Sequential replacements in a nanobody modelled against a DUF1844 domain-containing protein from Candidatus Omnitrophota

Target, DUF1844 domain-containing protein (possibly one domain of the full sequence): MEEEKKNFVPPEPDFTFFVTTLSLQASIALGQIANPATSKTEIDLVQAKFLIDTLGMLQDKTKGNLNDGEYKLLENLLYDLRSIYLSKEKGEKK
Starting binder, a nanobody (VHH) of 114 residues: QVQLVESGGGLVQAEGSLRLSCLVSGDISYYFYIGWYRQAPGKQREFVARIYTLDVINYADSVRGRFTISKDNSKKTLYLQMGSLQPEDTAVYYCRLLSSGSYWGQGTQVTVSS

In silico complex, binder last:
């Protein structure tokens, strides 16, 4: 029973998997998910902005080449992340 | 296209426990997270708990240590196990899925009496 090469088959790499992985990293930087290395919720707005801007760059570069599900997911991800970023940015500026 | 139906709400005494369920139906090929939100009378809807893709979980500070979110993919069901309930937990609890759409259930009422 142990002759299988893989105990665990990762999902096929695709656009949806890629952008949701980046969105998880942005959510960590926005303090929405605990940092796995520290087990603490911390905010890093510089990193969050970089990751969100990266997702925006991907939206621009992929324009016209995404299926409807991919396009709408990326749009929803960016809307959600940008809303959180602006809220956190306001709270940090005095 | 996607429907979320919550159940399991009710009246419970303070320090009691309750388990909410959210049945997911429809085609969800892509998603970022599924989770629970709540809205108390006269207040804004607030985050309670989420399971992100890759099974990463986050809780609001007000429920951390008392509530547990989980899911059963084979049953297409999201759960919220609520323990040590207080009157401040009284609210309508909503299931939410963020995917190619932003979907909400109709809500289930939880009332915690003192």

The site considered here lies mainly on two helical stretches of the target, one running from T16 to S27 and the other from G69 to I84, with nearby loop residues Q32, I33 and N67. It offers greasy side chains (F17, L24, L73, L77), small polar ones (T20, T21, S23, S27) and an acidic residue, D80. The binder approaches through its three variable loops, CDR1, CDR2 and CDR3. Residues are numbered sequentially along each chain. Both the structures and the effects on binding are computed estimates, and none has been tested in the laboratory. The starting binder could not be placed on the target with confidence, so its contacts are unknown. In each round, one or more replacements were made in the best design so far, called the template.

Round 1 tested Y33->K in CDR1. The variant was predicted to bind more tightly than the starting binder and became the template. No reliable contacts were available for Y33, but K33 was modelled in a salt bridge with the target's D80. The likely benefit is one of charge, a positive side chain meeting a negative one.

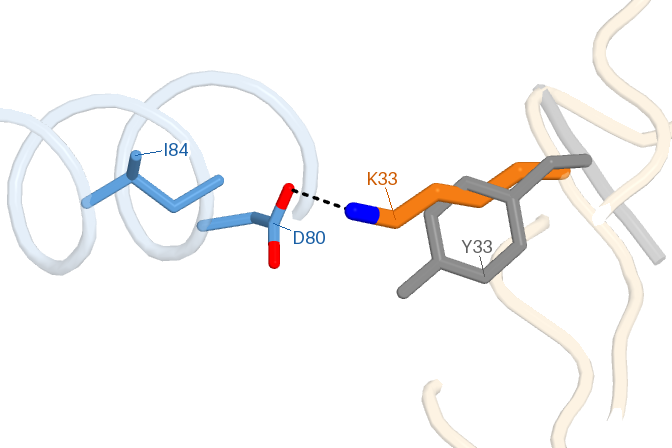
Close-up of Y33->K, with the old side chain in gray, the new one in orange and target residues D80 and I84 in blue. The close-ups each come from a single predicted structure, whose polar contacts are dashed; the text follows the consensus of the predictions, so the two can differ.

Round 2 tested S100->L in CDR3. It was predicted to bind much more weakly, and the template stayed as it was. In the template, S100 lay against the target's G69, and its backbone hydrogen-bonded to N76. The variant could not be placed reliably, so the fate of these contacts is unknown. Leucine is bulkier than serine, and there may have been too little room for it beside G69.

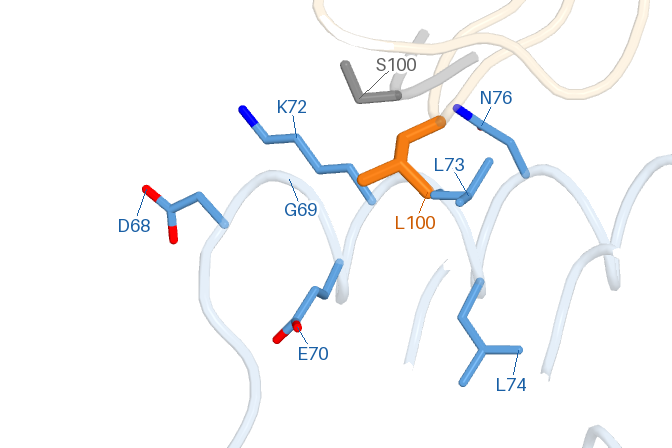
Close-up of S100->L, with the variant laid onto the earlier design's pose and target residues D68, G69, E70, K72, L73, L74 and N76 drawn.

Round 3 replaced a CDR2 tyrosine, Y52->R. Binding was predicted to be much weaker, and the template was kept. Y52 had been nestled against L24, S27 and I33 of the target, whereas R52 came without a dependable pose. Arginine has no aromatic ring and brings a charge toward two greasy residues, which probably suits this spot poorly.

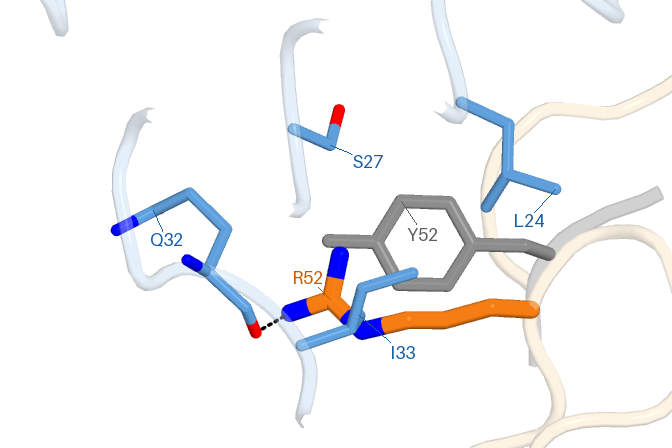
Close-up of Y52->R, with target residues L24, S27, Q32 and I33 drawn.

Round 4 combined two CDR3 replacements, L98->N and G101->H. The pair was predicted to bind more weakly than the template, which was not changed. L98 had rested on the target's N76 and D80, while G101 made only slight contact with N76. Neither new side chain could be located with confidence. Asparagine offers less greasy surface than leucine, a possible factor, but the two effects cannot be separated.

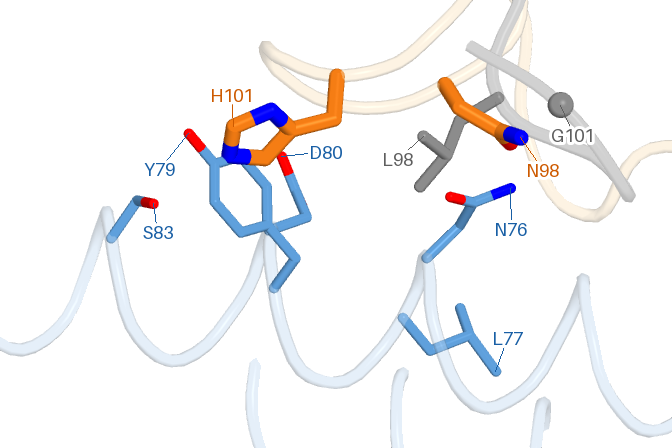
Close-up of L98->N and G101->H, with the variant laid onto the earlier design's pose and target residues N76, L77, Y79, D80 and S83 drawn.

Round 5 made three replacements together: F32->Y and K33->N in CDR1, and R96->H in CDR3. The combination was predicted to bind much more weakly, so the template remained in place. There, F32 was packed among the target's T20, S23, L24 and L77, and both K33 and R96 formed salt bridges with D80. The variant's own contacts could not be modelled reliably. Losing the lysine's charge opposite D80 may have contributed, though no single replacement can be held responsible.

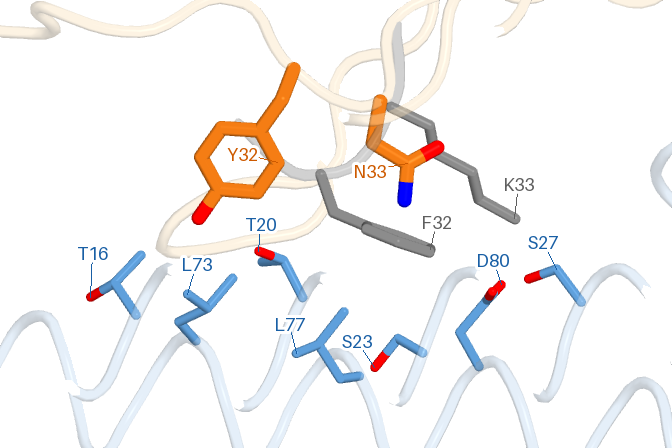
Close-up of F32->Y and K33->N, with the variant laid onto the earlier design's pose and target residues T16, T20, S23, S27, L73, L77 and D80 drawn.

Round 6 paired F32->K in CDR1 with Y52->E in CDR2. Much weaker binding was predicted, and the template carried on unaltered. The two aromatic residues had covered neighboring parts of the target, F32 touching T20, S23, L24 and L77, and Y52 touching L24, S27 and I33. No trustworthy placement was obtained for K32 or E52. Both replacements put a charge where a ring had met greasy surface, a plausible reason for the joint result.

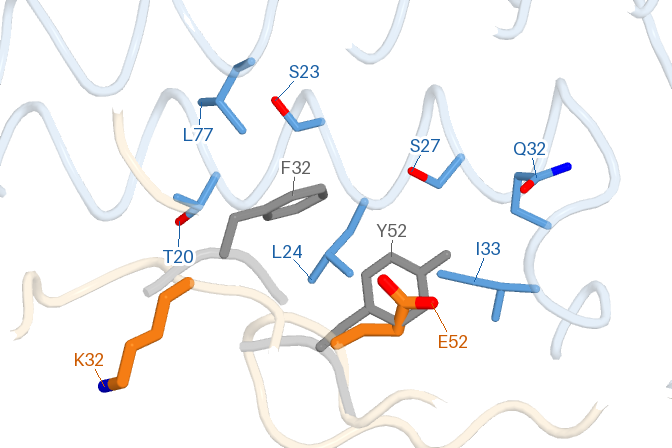
Close-up of F32->K and Y52->E, with the variant laid onto the earlier design's pose and target residues T20, S23, L24, S27, Q32, I33 and L77 drawn.

Round 7 joined F32->L in CDR1 to L54->G in CDR2. This pair, too, was predicted to bind much more weakly and was not adopted. F32 had its contacts with T20, S23, L24 and L77, and L54 leaned on the target's F17. The model left the variant's contacts unresolved. Both replacements shrink a greasy side chain, which may have cost contact area, but this round alone cannot divide the loss between them.

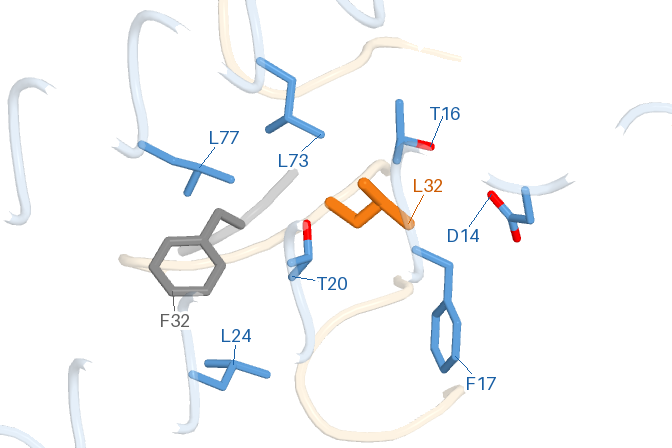
Close-up of F32->L, with target residues D14, T16, F17, T20, L24, L73 and L77 drawn.

Round 8 tested F32->L by itself. It was predicted to bind much more weakly than the template, which again stood. The phenylalanine had met T20, S23, L24 and L77, and the leucine had no confident position. This replacement was therefore enough for a large predicted loss without any change at L54. Leucine is greasy but lacks an aromatic ring, so greasiness alone does not seem to suffice here.

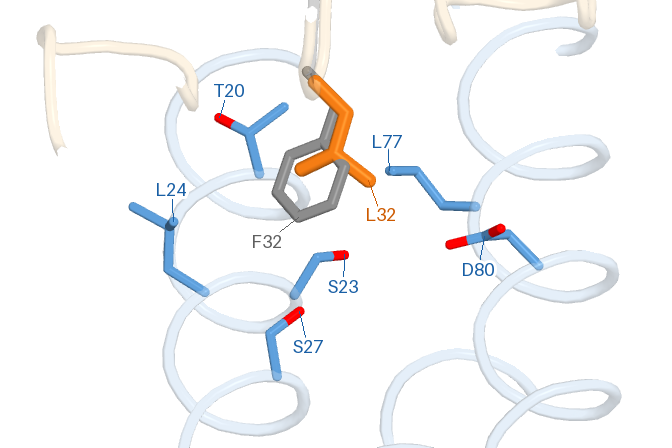
Close-up of F32->L, with the variant laid onto the earlier design's pose and target residues T20, S23, L24, S27, L77 and D80 drawn.

Round 9 tested R96->I in CDR3. The prediction was of much weaker binding, and the template was retained. R96 had formed a salt bridge with the target's D80. Although I96 could not be placed reliably, isoleucine is uncharged and cannot form such a bridge, which probably explains the loss.

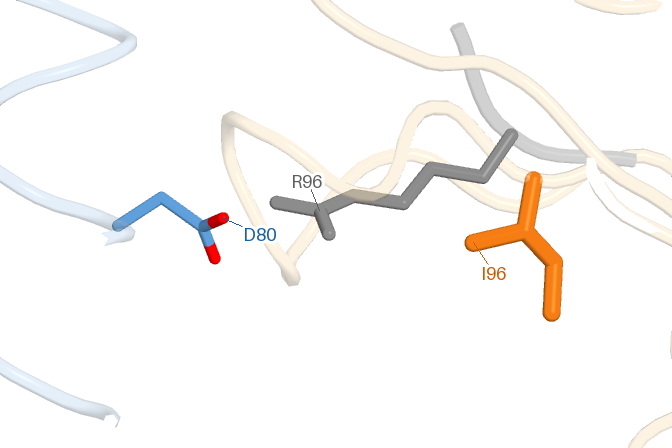
Close-up of R96->I, with target residue D80 drawn.

Round 10 returned to CDR1 with F32->H. Much weaker binding was predicted, leaving the template unchanged. The phenylalanine's partners were T20, S23, L24 and L77, while the histidine's were undetermined. Histidine is aromatic but more polar, and so perhaps less at ease against L24 and L77.

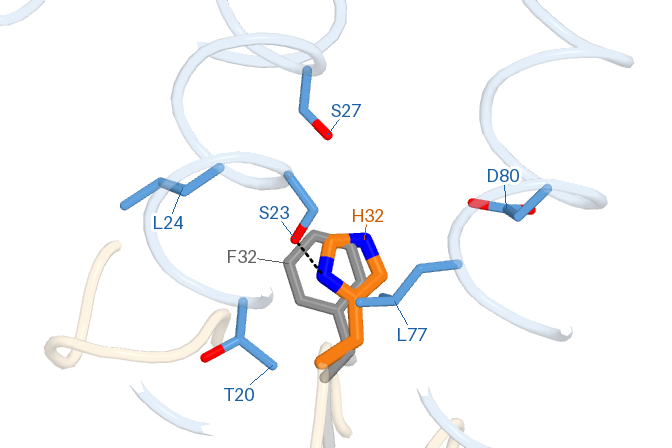
Close-up of F32->H, with target residues T20, S23, L24, S27, L77 and D80 drawn.

Round 11 tested N58->T in CDR2. The variant was predicted to bind more tightly and became the new template. N58 had used its side chain to hydrogen-bond to the backbone of the target's Q32, whereas T58 only grazed that residue. The contacts do not account for the gain, since a hydrogen bond appeared to be lost.

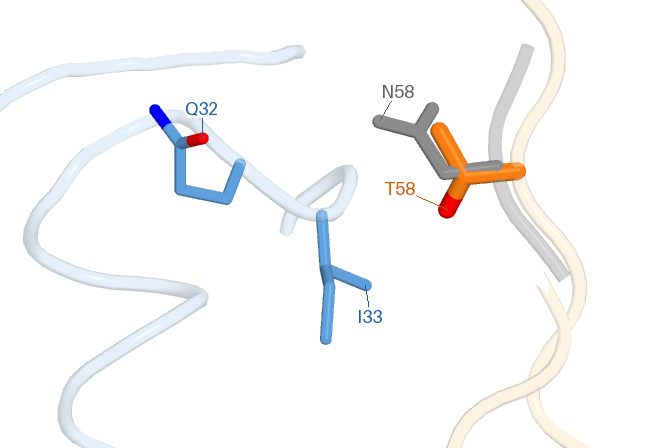
Close-up of N58->T, with target residues Q32 and I33 drawn.

Round 12 tested Y52->N in CDR2. It was predicted to bind much more weakly, and the round 11 design remained the template. Y52 still lay on L24, S27 and I33, and N52 had no dependable pose. Asparagine is smaller, polar and without a ring, so it probably covers this greasy patch less well.

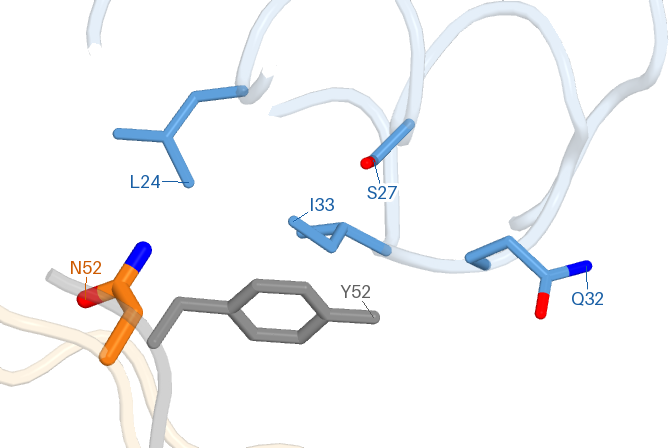
Close-up of Y52->N, with the variant laid onto the earlier design's pose and target residues L24, S27, Q32 and I33 drawn.

Round 13 combined Y31->F in CDR1 with L54->R in CDR2. The pair was predicted to bind more weakly, and the template was not replaced. Y31 had no steady contact with the target, and F31 merely brushed T20 and L73. L54 had rested on L24, while R54 lay against F17 and hydrogen-bonded to T21. The modelled contacts, if anything, increased, so they do not explain the result.

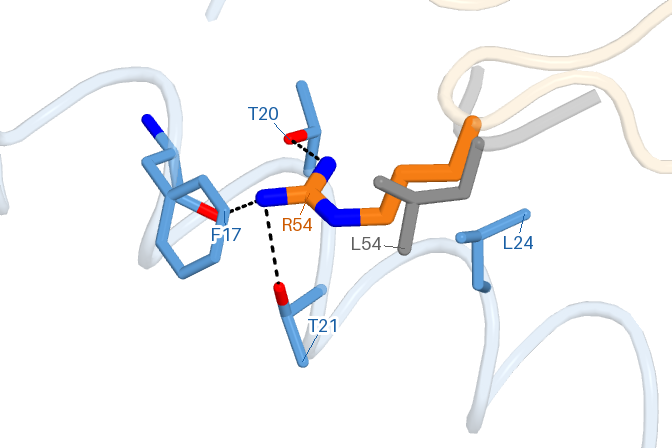
Close-up of L54->R, with target residues F17, T20, T21 and L24 drawn.

Round 14 tested S99->F in CDR3. Binding was predicted to be much weaker, and the template was kept. The backbone of S99 had hydrogen-bonded to the target's N76, but F99 could not be positioned with confidence. The new side chain is far larger, and its bulk may have disturbed the loop's fit.

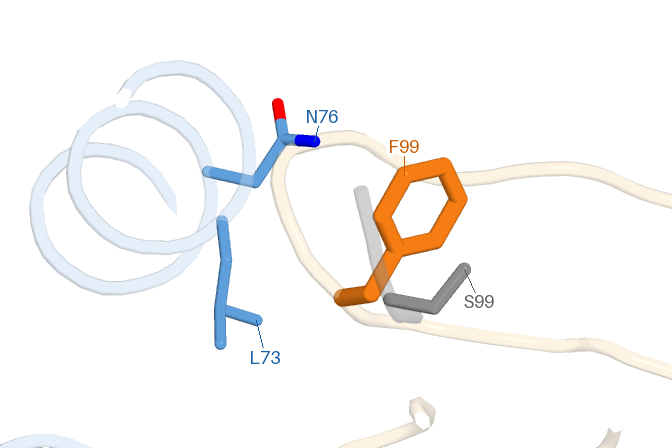
Close-up of S99->F, with the variant laid onto the earlier design's pose and target residues L73 and N76 drawn.

Round 15 tested Y52->M in CDR2. It was predicted to bind much more weakly, with no change of template. The tyrosine had covered L24, S27 and I33, and the methionine's contacts were not resolved. Methionine is greasy but not aromatic, which suggests that the ring itself matters at this position.

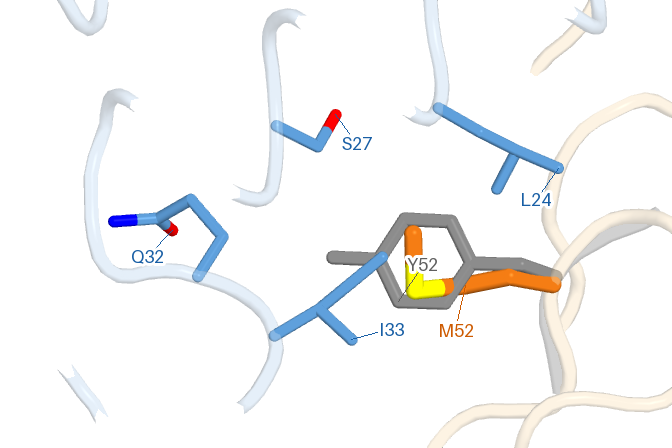
Close-up of Y52->M, with the variant laid onto the earlier design's pose and target residues L24, S27, Q32 and I33 drawn.

Round 16 combined L54->R in CDR2 with S102->Y in CDR3. The pair was predicted to bind far more tightly and became the template. L54 had touched only L24. R54 lay against F17, T21 and L24, and its side chain hydrogen-bonded to T20, T21 and the backbone of F17. S102 had barely reached N76, whereas Y102 packed against Y79 and D80 and hydrogen-bonded to D80. Larger side chains with polar ends probably helped at both positions, but S102->Y was not tested alone, so the gain belongs to the pair.

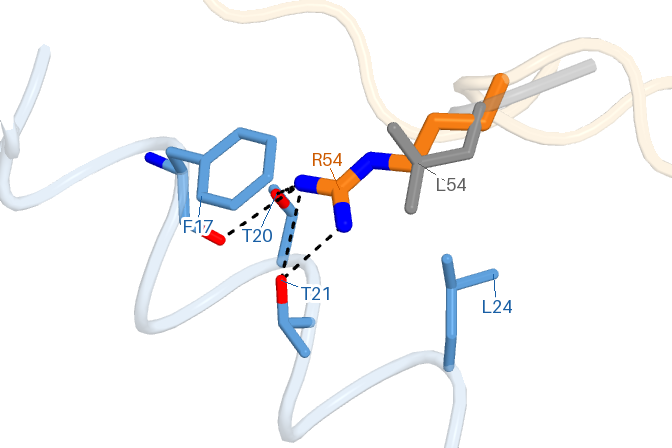
Close-up of L54->R, with target residues F17, T20, T21 and L24 drawn.

Round 17 made three replacements: S29->T and Y31->F in CDR1, and T53->V in CDR2. Together they were predicted to bind more tightly, and the variant became the template. Residue 29 had no steady target contact before or after, residue 31 only skimmed T20 in both forms, and residue 53 stayed against L24. Meanwhile, R54 lost its hydrogen bond to the backbone of F17 and its packing on L24. These contacts do not explain the improvement, and the replacements cannot be ranked among themselves.

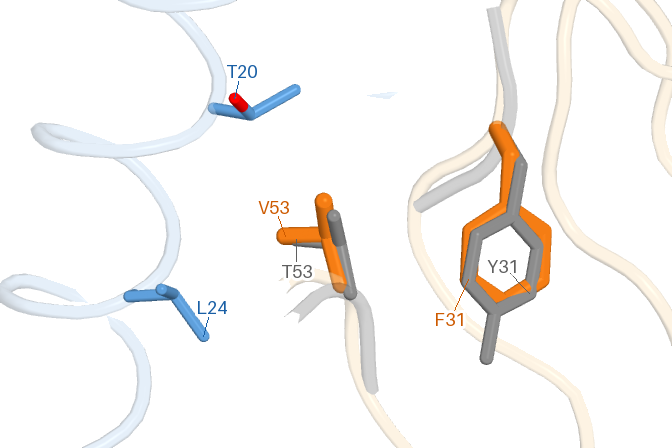
Close-up of T53->V and Y31->F, with target residues T20 and L24 drawn.

The round 17 design was the best overall, and it was predicted to bind far more tightly than the starting binder, with a confidently modelled interface.

Final binder: QVQLVESGGGLVQAEGSLRLSCLVSGDITYFFKIGWYRQAPGKQREFVARIYVRDVITYADSVRGRFTISKDNSKKTLYLQMGSLQPEDTAVYYCRLLSSGYYWGQGTQVTVSS

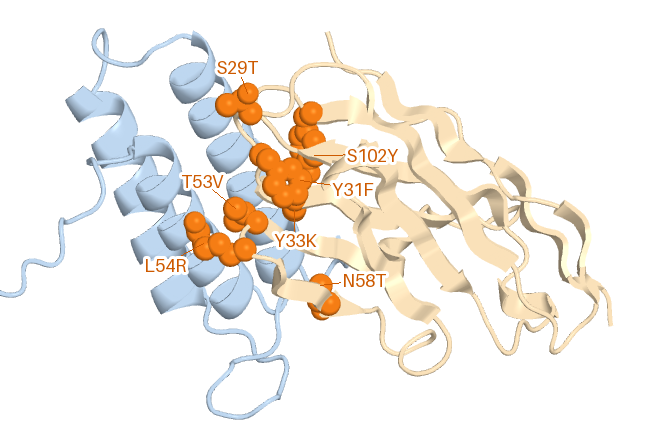
The whole final complex, with the target in pale blue, the binder in pale orange and the side chains that differ from the start shown as orange spheres.

Taken together, the predictions favored a binder that set aromatic rings on the target's greasy patch and positive charge beside D80. F32, against T20, S23, L24 and L77, called for a phenylalanine: leucine and histidine each failed alone in the predictions, and tyrosine and lysine failed in combinations. Y52, against L24, S27 and I33, called for a tyrosine, since arginine, asparagine and methionine were each predicted to be much worse, as was glutamate alongside F32->K. Near D80, the predictions favored K33 and R96. An uncharged isoleucine at position 96 was costly, while the loss of K33 was seen only in a combination.

In CDR3, S99 and S100 were best left small, with their backbones hydrogen-bonded to N76; phenylalanine at the first and leucine at the second were both unfavorable. L98, packed on N76, L77 and D80, was probably best kept greasy, though its only replacement came with another. R54, reaching F17, T20 and T21, and Y102, reaching Y79 and D80, were favored as a pair. R54 without Y102 appeared only beside Y31->F, in a variant predicted to be weaker, so its separate value remains unclear. Threonine was favored over asparagine at position 58, and the final model showed its side chain hydrogen-bonded to the backbone of Q32. Y30, touching N67, G69, E70 and L73, and V56, touching I33, also contributed contacts but were never varied. The changes to avoid, on these predictions, are the loss of either aromatic residue, the loss of positive charge facing D80, and added bulk at S99 or S100.